The target is a polyhydroxyalkanoic acid system protein from Anaeromyxobacter.

Target sequence: MPQITRKYPGKSAGEIYTKVDEVMERIAQKLSLDYQKDGGSKTGKVSKMGVSGAYSVRDEEVVVDLKFPMLIPGSMRQKVQEDIEKKLDGLFP

Starting antibody Fv, numbered sequentially along each chain: VH: EVQLVQSGAEVKKPGESLKISCKGSGYTFSSYAIGWVRQMPGKGLEWMGYINPPYSSIRYSEKFKVQVTISADKSISTAYLQWSSLKASDTAMYYCARYAIGPSNSVYLDVWGQGTLVTVSS VL: DIVMTQTPLSLSVTPGQPASISCRSSQSYSTPAFPDYPHWYLQKPGQSPQLLIYETSNRFSGVPDRFSGSGSGTDFTLKISRVEAEDVGVYYCMQTDDESLTFGQGTKVEIK

The predicted pose of the binder on its target:
Amino acid sequence: MPQITRKYPGKSAGEIYTKVDEVMERIAQKLSLDYQKDGGSKTGKVSKMGVSGAYSVRDEEVVVDLKFPMLIPGSMRQKVQEDIEKKLDGLFP
Amino acid sequence: EVQLVQSGAEVKKPGESLKISCKGSGYTFSSYAIGWVRQMPGKGLEWMGYINPPYSSIRYSEKFKVQVTISADKSISTAYLQWSSLKASDTAMYYCARYAIGPSNSVYLDVWGQGTLVTVSS
Amino acid sequence: DIVMTQTPLSLSVTPGQPASISCRSSQSYSTPAFPDYPHWYLQKPGQSPQLLIYETSNRFSGVPDRFSGSGSGTDFTLKISRVEAEDVGVYYCMQTDDESLTFGQGTKVEIK
């Protein structure tokens, strides 16, 4: 099961979570996605078309777990991972 | 009513070719994957592979990937399982089944065909 | 690949009594965010398999409420609260990972 980790030196869990949540709220609203979050644990879950994502945030770090059902081909799995990495790389300008 | 109807029983000799069919009705055939499952006499269920029209993809279990060919003809809502050269050890019941994705994004088989008995004997 | 191990492999039950079938996976591909969700099938004598329980605990359409599923991690259970004559057959658990679909060996349920 793929896992994506990004580090943000000098950023608190609160700062990272706020940015991740802002991005996820906009995407979820625009695409009508099922987005569930927990501000206390700084986690969230989203799903689309059988692919599920979950994130967890702590000081200087976010971890994203992805679940691809067996029916999703490798090329699609790669594209989803790359798109997430791109969003995380742009989290702080 | 969602149905999968398979072709009839086959009696074959070793070395012969065979193509069995699974016709879907009551749903949009090209929107769902169809899997094949083998059950040898007196034995359990073995997944063989699937064809998945939405992504134009086919996947084989490692055990079966050089032994069978999976295909489909979307214009007649039909999936196929094919052998180029049957062996006596291919004697089994063969089921097709439709894939579903559940609320937790898990994958399962929700509708099954009636099965096709293939007997390979000299 | 995941190996699904069922116990017992055979079960003989007096009508009206409960039955319980265990299914254990050789490894979990779950995370705290994405648990494993095995499914249960029944193959009645002379019939094709039919879906009974999906995603651990959800009864498929038309399945009586005497059937229930539970479990987590690598350990899952199917229970029949009162076995009836129509419940005879072979029960299979099934799980997928990202590449394959695996059935348990089956549990044959018979009436005494």
């Amino acid at each position: 099961m793929p896992q994506i980790t990004r580090k943000y030196p000098g950023k608190s869990a609160g700062e990272i979570y706020t940015k991740v949540d802002e991005v996820m709220e906009r995407i979820a609203q625009k695409l009508s996605l099922d987005y569930q979050k927990d501000g206390g644990s700084k986690t969230g879950k989203v799903s689309k078309m059988g692919v599920s994502g979950a994130y967890s945030v702590r000081d200087e770090e976010v971890v994203v777990d992805l679940k691809f059902p067996m029916l999703i081909p490798g090329s699609m799995r790669q594209k989803v991972q790359e798109d997430i990495e791109k969003k995380l790389d742009g989290l702080f300008p | 009513e969602v149905q999968l109807v398979q072709s009839g029983a086959e009696v074959k000799k070793p070395g012969e070719s065979l193509k069995i069919s699974c016709k879907g009705s009551g749903y949009t055939f090209s929107s769902y994957a169809i899997g094949w499952v083998r059950q040898m006499p007196g034995k359990g269920l073995e997944w063989m592979g699937y064809i998945n029209p939405p992504y134009s993809s086919i996947r084989y279990s490692e055990k079966f990937k050089v032994q069978v060919t999976i295909s489909a003809d979307k214009s007649i809502s039909t999936a196929y399982l094919q052998w180029s050269s049957l062996k006596a050890s291919d004697t089994a019941m063969y089921y097709c089944a439709r894939y579903a994705i559940g609320p937790s994004n898990s994958v399962y088989l929700d509708v099954w065909g009636q099965g096709t008995l293939v007997t390979v004997s000299s | 690949d995941i190996v699904m191990t069922q116990t017992p492999l055979s079960l003989s039950v007096t009508p009206g009594q409960p039955a319980s079938i265990s299914c254990r996976s050789s490894q979990s591909y779950s995370t705290p965010a994405f648990p494993d969700y095995p499914h249960w099938y029944l193959q009645k004598p002379g019939q094709s398999p039919q879906l009974l329980i999906y995603e651990t605990s959800n009864r498929f359409s038309g399945v009586p409420d005497r059937f229930s599923g539970s479990g987590s991690g690598t350990d899952f259970t199917l229970k029949i609260s009162r076995v009836e004559a129509e419940d005879v057959g072979v029960y299979y658990c099934m799980q997928t990972d990202d590449e394959s679909l695996t059935f348990g060996q089956g549990t044959k349920v018979e009436i005494k």

None of these binders has been made or tested; all structures and binding effects are computed predictions.

Do heavy Y55F and Y99F improve binding, or are they a liability? In the starting design, our first reference, heavy Tyr55 lies against target Ile72, Pro73 and Met76, and heavy Tyr99 against target Met70 and Leu71. Neither; the pair is predicted to be neutral, so the reference stays. Both rings keep their partners, heavy Phe55 adds target Met49, and light Glu99 gains a salt bridge to target Arg77. The hydroxyls appear dispensable.

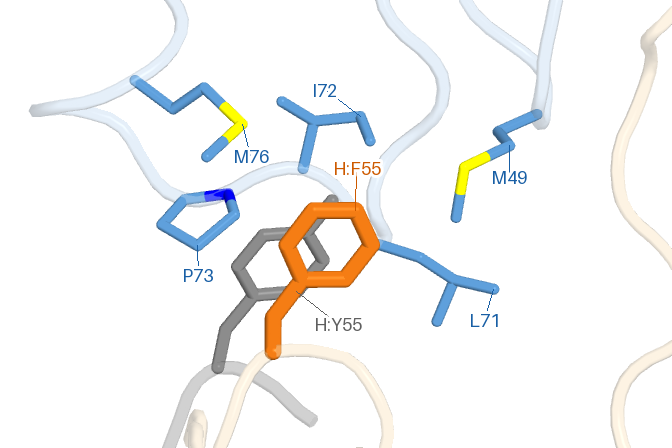
Heavy Y55F near target Met49, Ile72, Pro73 and Met76, with the old side chain gray, the new one orange and target residues blue. In every panel, a dashed line is a polar contact in that particular model; some don't hold up in repeat predictions, and the text doesn't count them.

Would heavy I101G, at a residue that only grazes target Gly50, hurt how this binder sticks? Yes, it's predicted to hurt, and the mutant cannot be placed reliably on the target. So slight a contact hardly explains this, though glycine may loosen the heavy CDR3 loop.

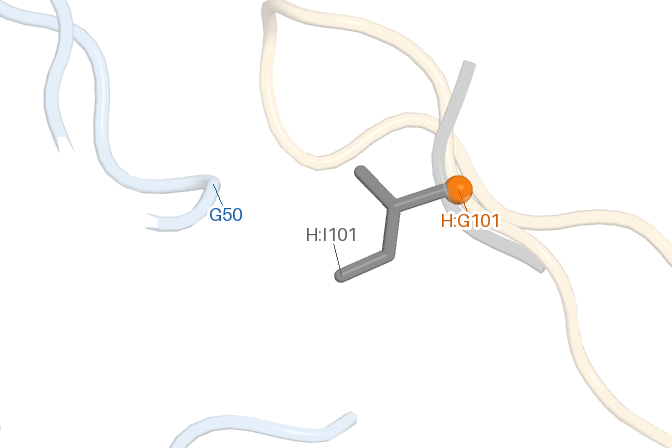
Heavy I101G beside target Gly50, laid onto the reference pose.

If we introduce heavy Y50L with light F34M, Y37I and L101F, should we expect improvement? Heavy Tyr50 touches target Met70 and Leu71 and hydrogen-bonds to the Met70 backbone. Light Phe34 nestles among target Met1, Ser52 to Ala54 and Asp65 to Lys67. Light Tyr37 brushes target Lys67, and light Leu101 meets target Met70. No, expect a decline, with no dependable binding pose. Losing the well-surrounded Phe34 ring is one plausible cause.

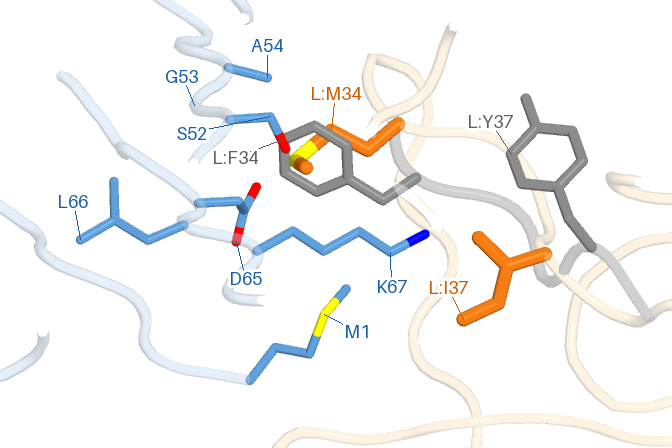
Light F34M and Y37I with target Met1, Ser52 to Ala54 and Asp65 to Lys67.

Are heavy Y50M and light A33P an improvement or a liability? Heavy Tyr50 holds target Met70 and Leu71 as above, while the light Ala33 backbone hydrogen-bonds to target Lys45. They improve predicted binding, and this mutant becomes the reference.

Heavy Met50 gives up the hydrogen bond but still touches both partners, and light Pro33 trades its predecessor's bond for contact with target Ala54. Heavy Ile101 now reaches target Leu71, and heavy Asn105 gains target Ser47 and a bond to the Val51 backbone. Flexible methionine may fit the greasy target loop better, or proline may steady light CDR1.

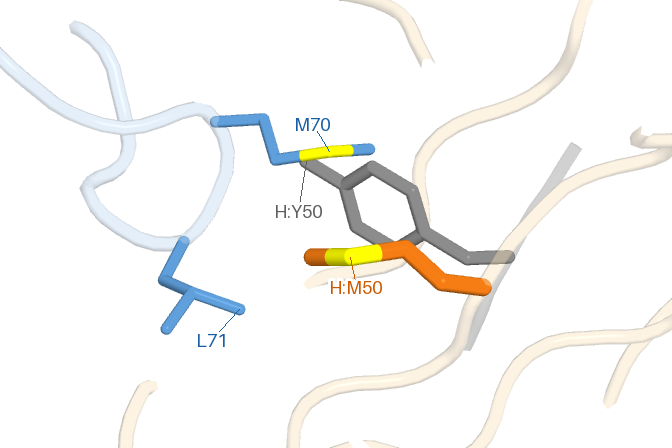
Heavy Y50M beside target Met70 and Leu71.

Would light S100T, at a serine that just skims target Met70, weaken the binder's grip? No, the prediction shows no real effect, and the reference stays. Threonine skims Met70 too, so its extra methyl seems to find little to do. Light Phe34 loses touch with target Leu66.

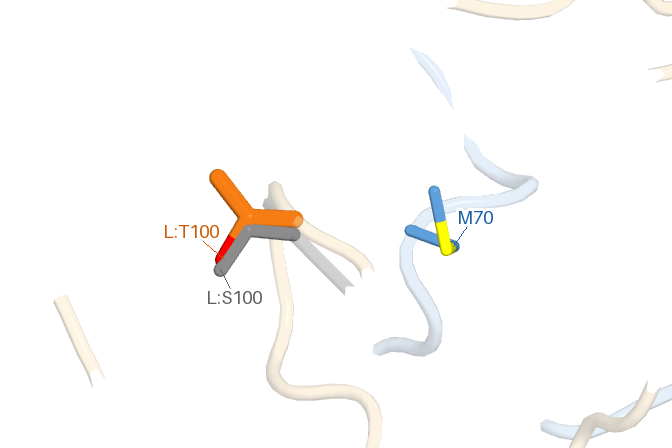
Light S100T beside target Met70.

Should we expect a better binder from light T31R, where threonine has only a glancing contact with target Met1? Yes, improvement is expected, and the mutation joins the reference. Arginine rests against Met1, probably because its long side chain spans a gap that threonine cannot. Light Ser30 also gains packing and a hydrogen bond with target Lys67, while light Pro33 leaves target Ala54.

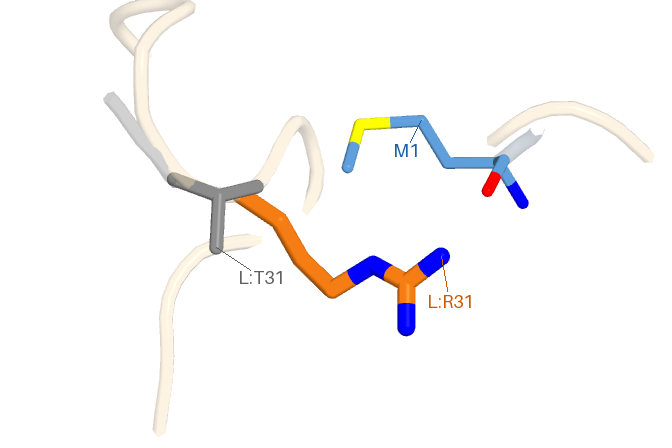
Light T31R beside target Met1.

Do heavy R59W and light R31W help binding or hinder it? Heavy Arg59 touches target Met70 and hydrogen-bonds to the Met70 and Ile72 backbone, close to the like charge of target Arg77. Light Arg31 rests on target Met1. They are a large predicted liability, leaving the pose uncertain. Tryptophan removes the charge repulsion but probably cannot reproduce arginine's reach and hydrogen bonding.

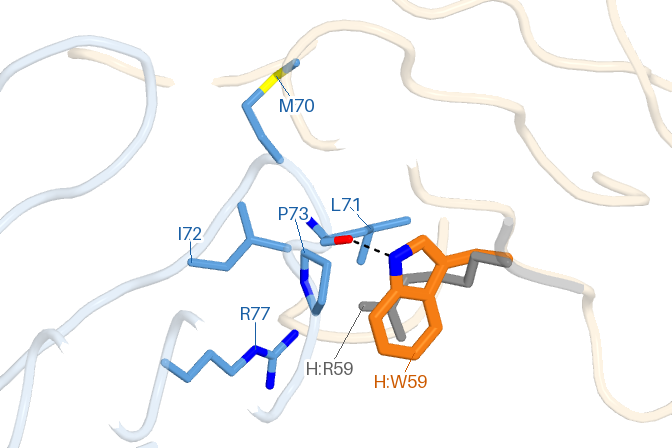
Heavy R59W with target Met70 to Pro73 and Arg77.

Would light S100T hurt now that the reference carries light Arg31? The serine still only grazes target Met70. No, again no real effect is predicted, and serine stays. Threonine makes the same marginal contact, suggesting that this small change at the rim matters little.

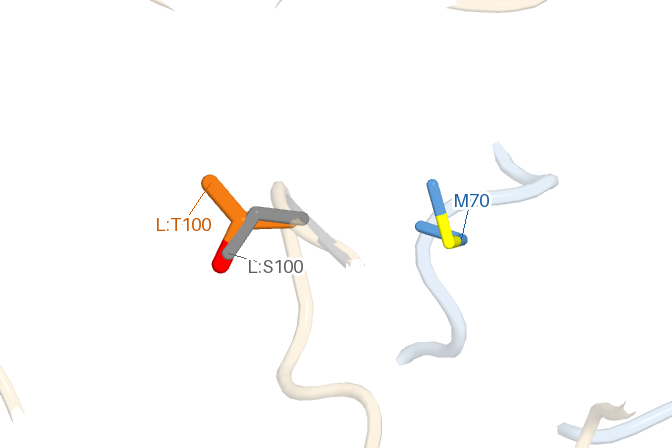
Light S100T next to target Met70.

If we combine heavy M50Y and Y99F with light D98E and S100T, should the binder improve? Both heavy residues contact target Met70 and Leu71, and light Ser100 skims that methionine. Light Asp98 holds target Arg77 through a salt bridge and a backbone hydrogen bond. No, expect a decline.

Light Glu98 reaches target Met1 and Phe68 and keeps the backbone bond, but loses the salt bridge. Heavy Tyr50 regains its bond to target Met70, yet heavy Phe99 and Arg59 stop packing there, and Arg59 loses its bond to target Ile72. The longer acid may misplace its charge, or the returning tyrosine may disturb its neighbors.

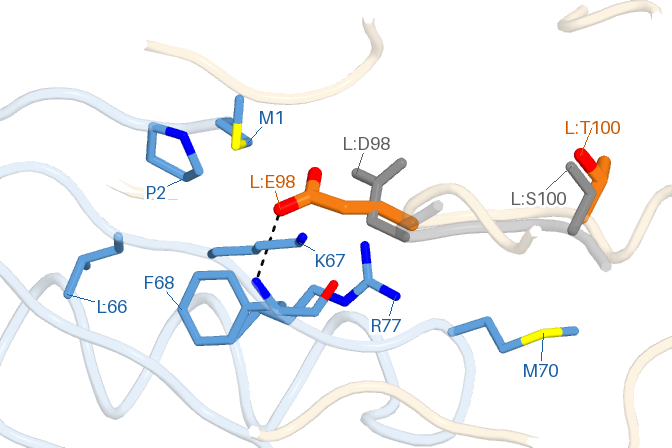
Light D98E and S100T with target Met1, Phe68, Met70 and Arg77.

Do heavy N52Y and light L101Y improve binding, or are they a liability? Heavy Asn52 hydrogen-bonds to the target Leu71 backbone, and light Leu101 sits against target Met70. They are predicted to be a severe liability, and no trustworthy pose emerges. The larger rings may crowd the space that receives this target loop.

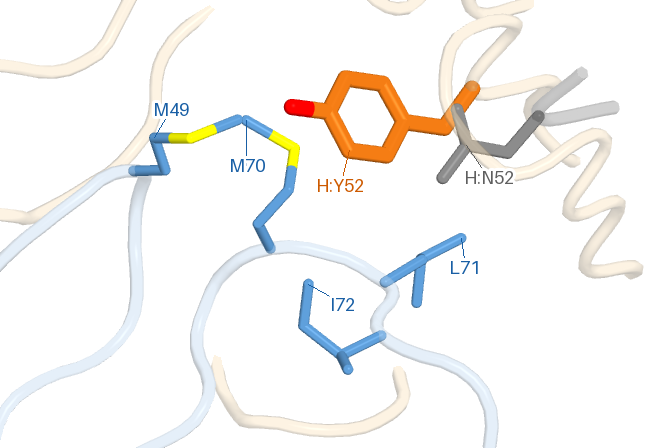
Heavy N52Y with target Met49 and Met70 to Ile72.

Would heavy Y99K and N105E hurt how the binder sticks? Heavy Tyr99 lies against target Met70 and Leu71, while heavy Asn105 hydrogen-bonds to target Ser52 and the backbone of Gly50 and Val51. Yes, they're predicted to hurt badly, with the pose unresolved. Lysine would put a charge against nonpolar side chains, and glutamate cannot donate hydrogen bonds as asparagine does. Either could be responsible.

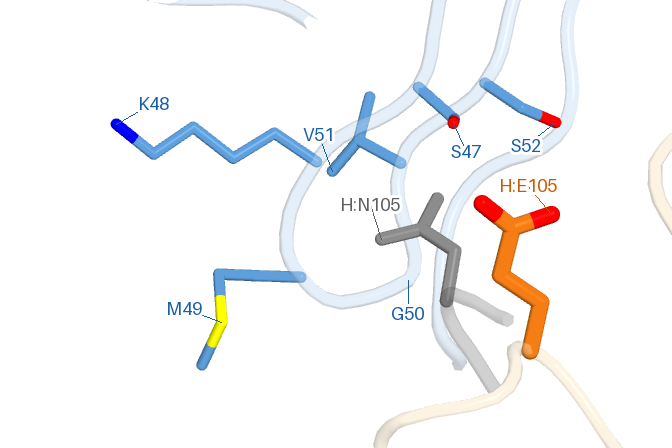
Heavy N105E beside target Ser47 to Ser52.

Should we expect a gain from heavy M50Y and N105P with light P33Y and E99S? Heavy Met50 touches target Met70 and Leu71, and heavy Asn105 bonds along target Gly50 to Ser52. Light Pro33 meets target Asp65, and light Glu99 brushes target Met70. No, expect a steep decline. There is no reliable pose to inspect, but proline removes the Asn105 amide and may distort its loop.

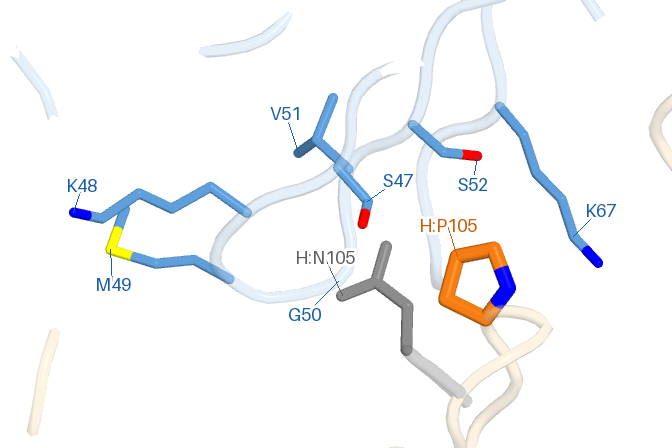
Heavy N105P with target Ser47 to Ser52 and Lys67.

Are heavy S31K and Y99F with light P35N and P38S a benefit or a liability? Heavy Tyr99 contacts target Met70 and Leu71, and light Pro35 now only grazes target Lys67. Heavy Ser31 and light Pro38 have no consistent target partner. They improve predicted binding, and all four enter the reference.

Heavy Phe99 keeps both partners, and the light Asn35 backbone hydrogen-bonds to target Lys67, as proline's does in the starting design. Heavy Lys31 and light Ser38 still make no lasting contact. Light Pro33 shifts from target Asp65 to Lys45 and Ala54, while light Ser30 and Phe34 shed some packing. Replacing the prolines may let light CDR1 settle differently, though no single mutation can take the credit.

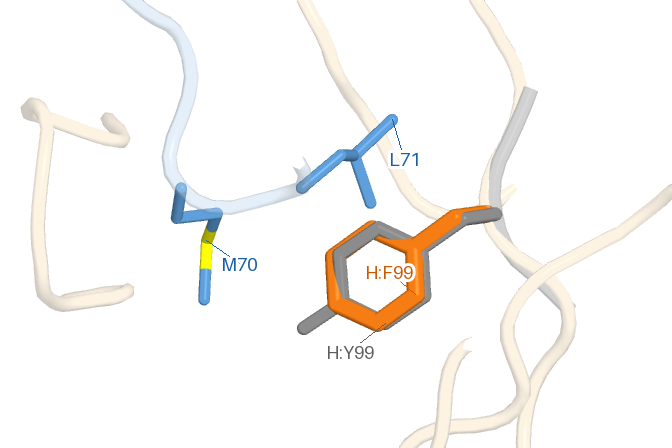
Heavy Y99F beside target Met70 and Leu71.

Would heavy N52W, Y55Q, F99M and I101V weaken binding? Heavy Asn52 bonds to the target Leu71 backbone, and heavy Tyr55 covers target Ile72, Pro73 and Met76. Heavy Phe99 meets target Met70 and Leu71, and heavy Ile101 meets target Met49, Gly50 and Leu71. Yes, a large loss is predicted. Heavy Trp52 and Gln55 make no stable contact, Met99 keeps only target Met70, and heavy Val101 scarcely reaches target Leu71. The cradle around the target loop seems to come apart.

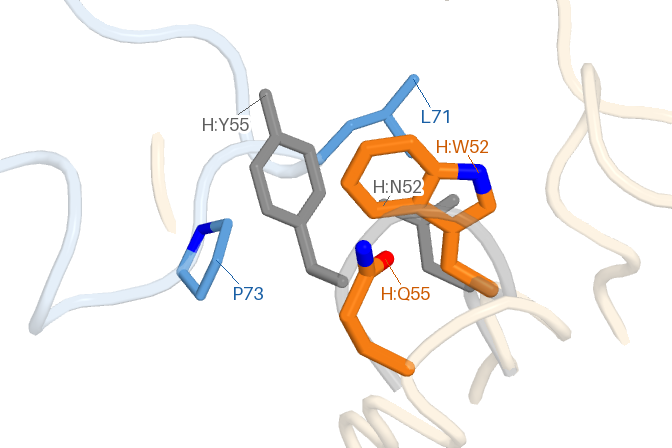
Heavy Y55Q and N52W near target Leu71 and Pro73, with the reference laid onto the mutant's pose.

If we introduce heavy R59W and N105H with light D97W and E99I, should we expect improvement? Heavy Arg59 bonds to the backbone of target Met70 and Ile72, and heavy Asn105 to target Gly50 through Ser52. Light Asp97 skims target Pro69 and Met70, and light Glu99 skims target Met70 and Arg77. No, expect a sharp decline and an uncertain pose. Bulkier residues probably disrupt the hydrogen bonding, and losing acids near Arg77 may add to the cost.

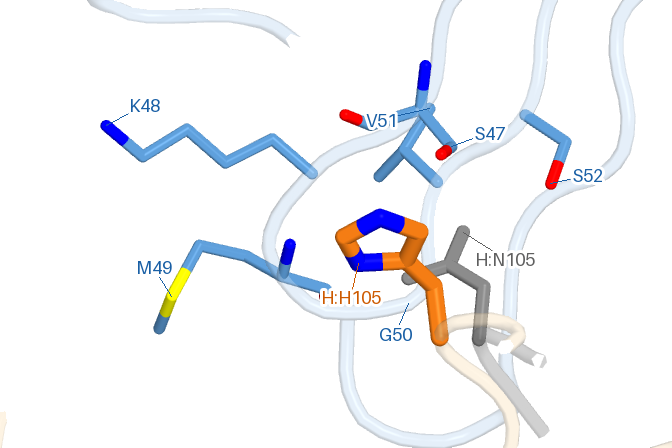
Heavy N105H beside target Ser47 to Ser52, laid onto the reference pose.

Do heavy A33M and light F34V, D98W and S100I help or hinder? Heavy Ala33 and light Ser100 brush target Leu71 and Met70, respectively. Light Phe34 lies across the target strands around Gly53 and Asp65, and light Asp98 pairs with target Arg77. They are a major predicted liability, with no reliable placement. Valine likely covers too little of the strands, and tryptophan cannot form the salt bridge.

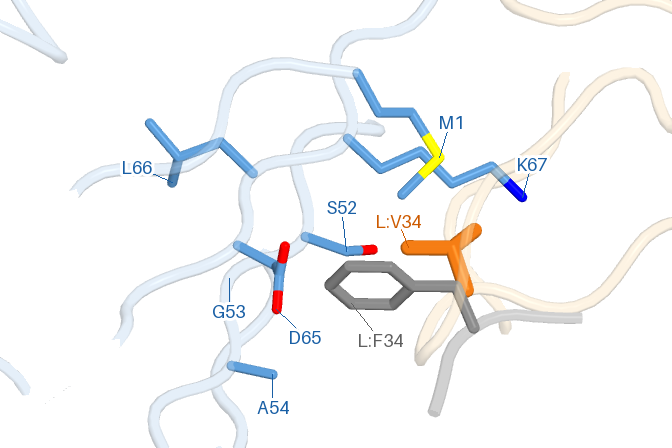
Light F34V with target Met1, Ser52 to Ala54 and Asp65 to Lys67, laid onto the reference pose.

Would heavy S57I and R59F with light R31I and F34Q hurt the binder's hold? Heavy Ser57 touches target Pro73, and heavy Arg59 bonds to the same loop's backbone. Light Arg31 now bonds to the target Met1 backbone and forms a salt bridge with target Asp65, beside light Phe34 on the strands. Yes, they're predicted to hurt greatly, and the pose is unresolved. Stripping out the arginines' polar bonds while making an aromatic contact polar probably mismatches both patches.

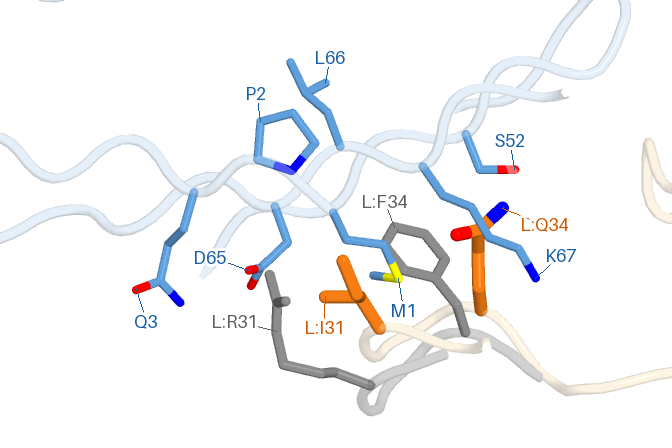
Light F34Q and R31I with target Met1 to Gln3, Ser52 and Asp65 to Lys67, laid onto the reference pose.

The best design carries heavy S31K, Y50M and Y99F with light T31R, A33P, P35N and P38S. It is predicted to bind far better than the start, with a confidently modelled interface.

Final sequence: VH: EVQLVQSGAEVKKPGESLKISCKGSGYTFSKYAIGWVRQMPGKGLEWMGMINPPYSSIRYSEKFKVQVTISADKSISTAYLQWSSLKASDTAMYYCARFAIGPSNSVYLDVWGQGTLVTVSS VL: DIVMTQTPLSLSVTPGQPASISCRSSQSYSRPPFNDYSHWYLQKPGQSPQLLIYETSNRFSGVPDRFSGSGSGTDFTLKISRVEAEDVGVYYCMQTDDESLTFGQGTKVEIK

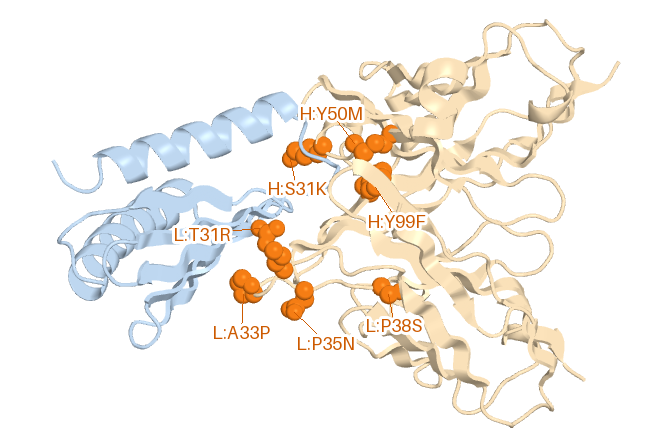
The final complex, with the target pale blue, the binder pale orange and the side chains that differ from the start as orange spheres.

The predictions favor a nonpolar cradle for target Met70 and Leu71, built from heavy Trp47, Met50, Phe99, Ile101 and Val107 with light Thr96 and Leu101. Rings suit heavy positions 55 and 99, with or without a hydroxyl. Around that core, they favor hydrogen-bonding side chains that reach the target backbone: heavy Asn52, Arg59 and Asn105. On the light chain, they favor aromatic Phe34 across the target strands, long, positive Arg31 by target Met1 and Asp65, and short, acidic Asp98 facing target Arg77.

They argue against glycine at heavy 101, charge or extra bulk inside the cradle, replacing the backbone-binding residues with rings, and giving up light Phe34 or the salt bridge to target Arg77. Apart from the glycine, these warnings come from combined mutations, so each position's share remains an inference.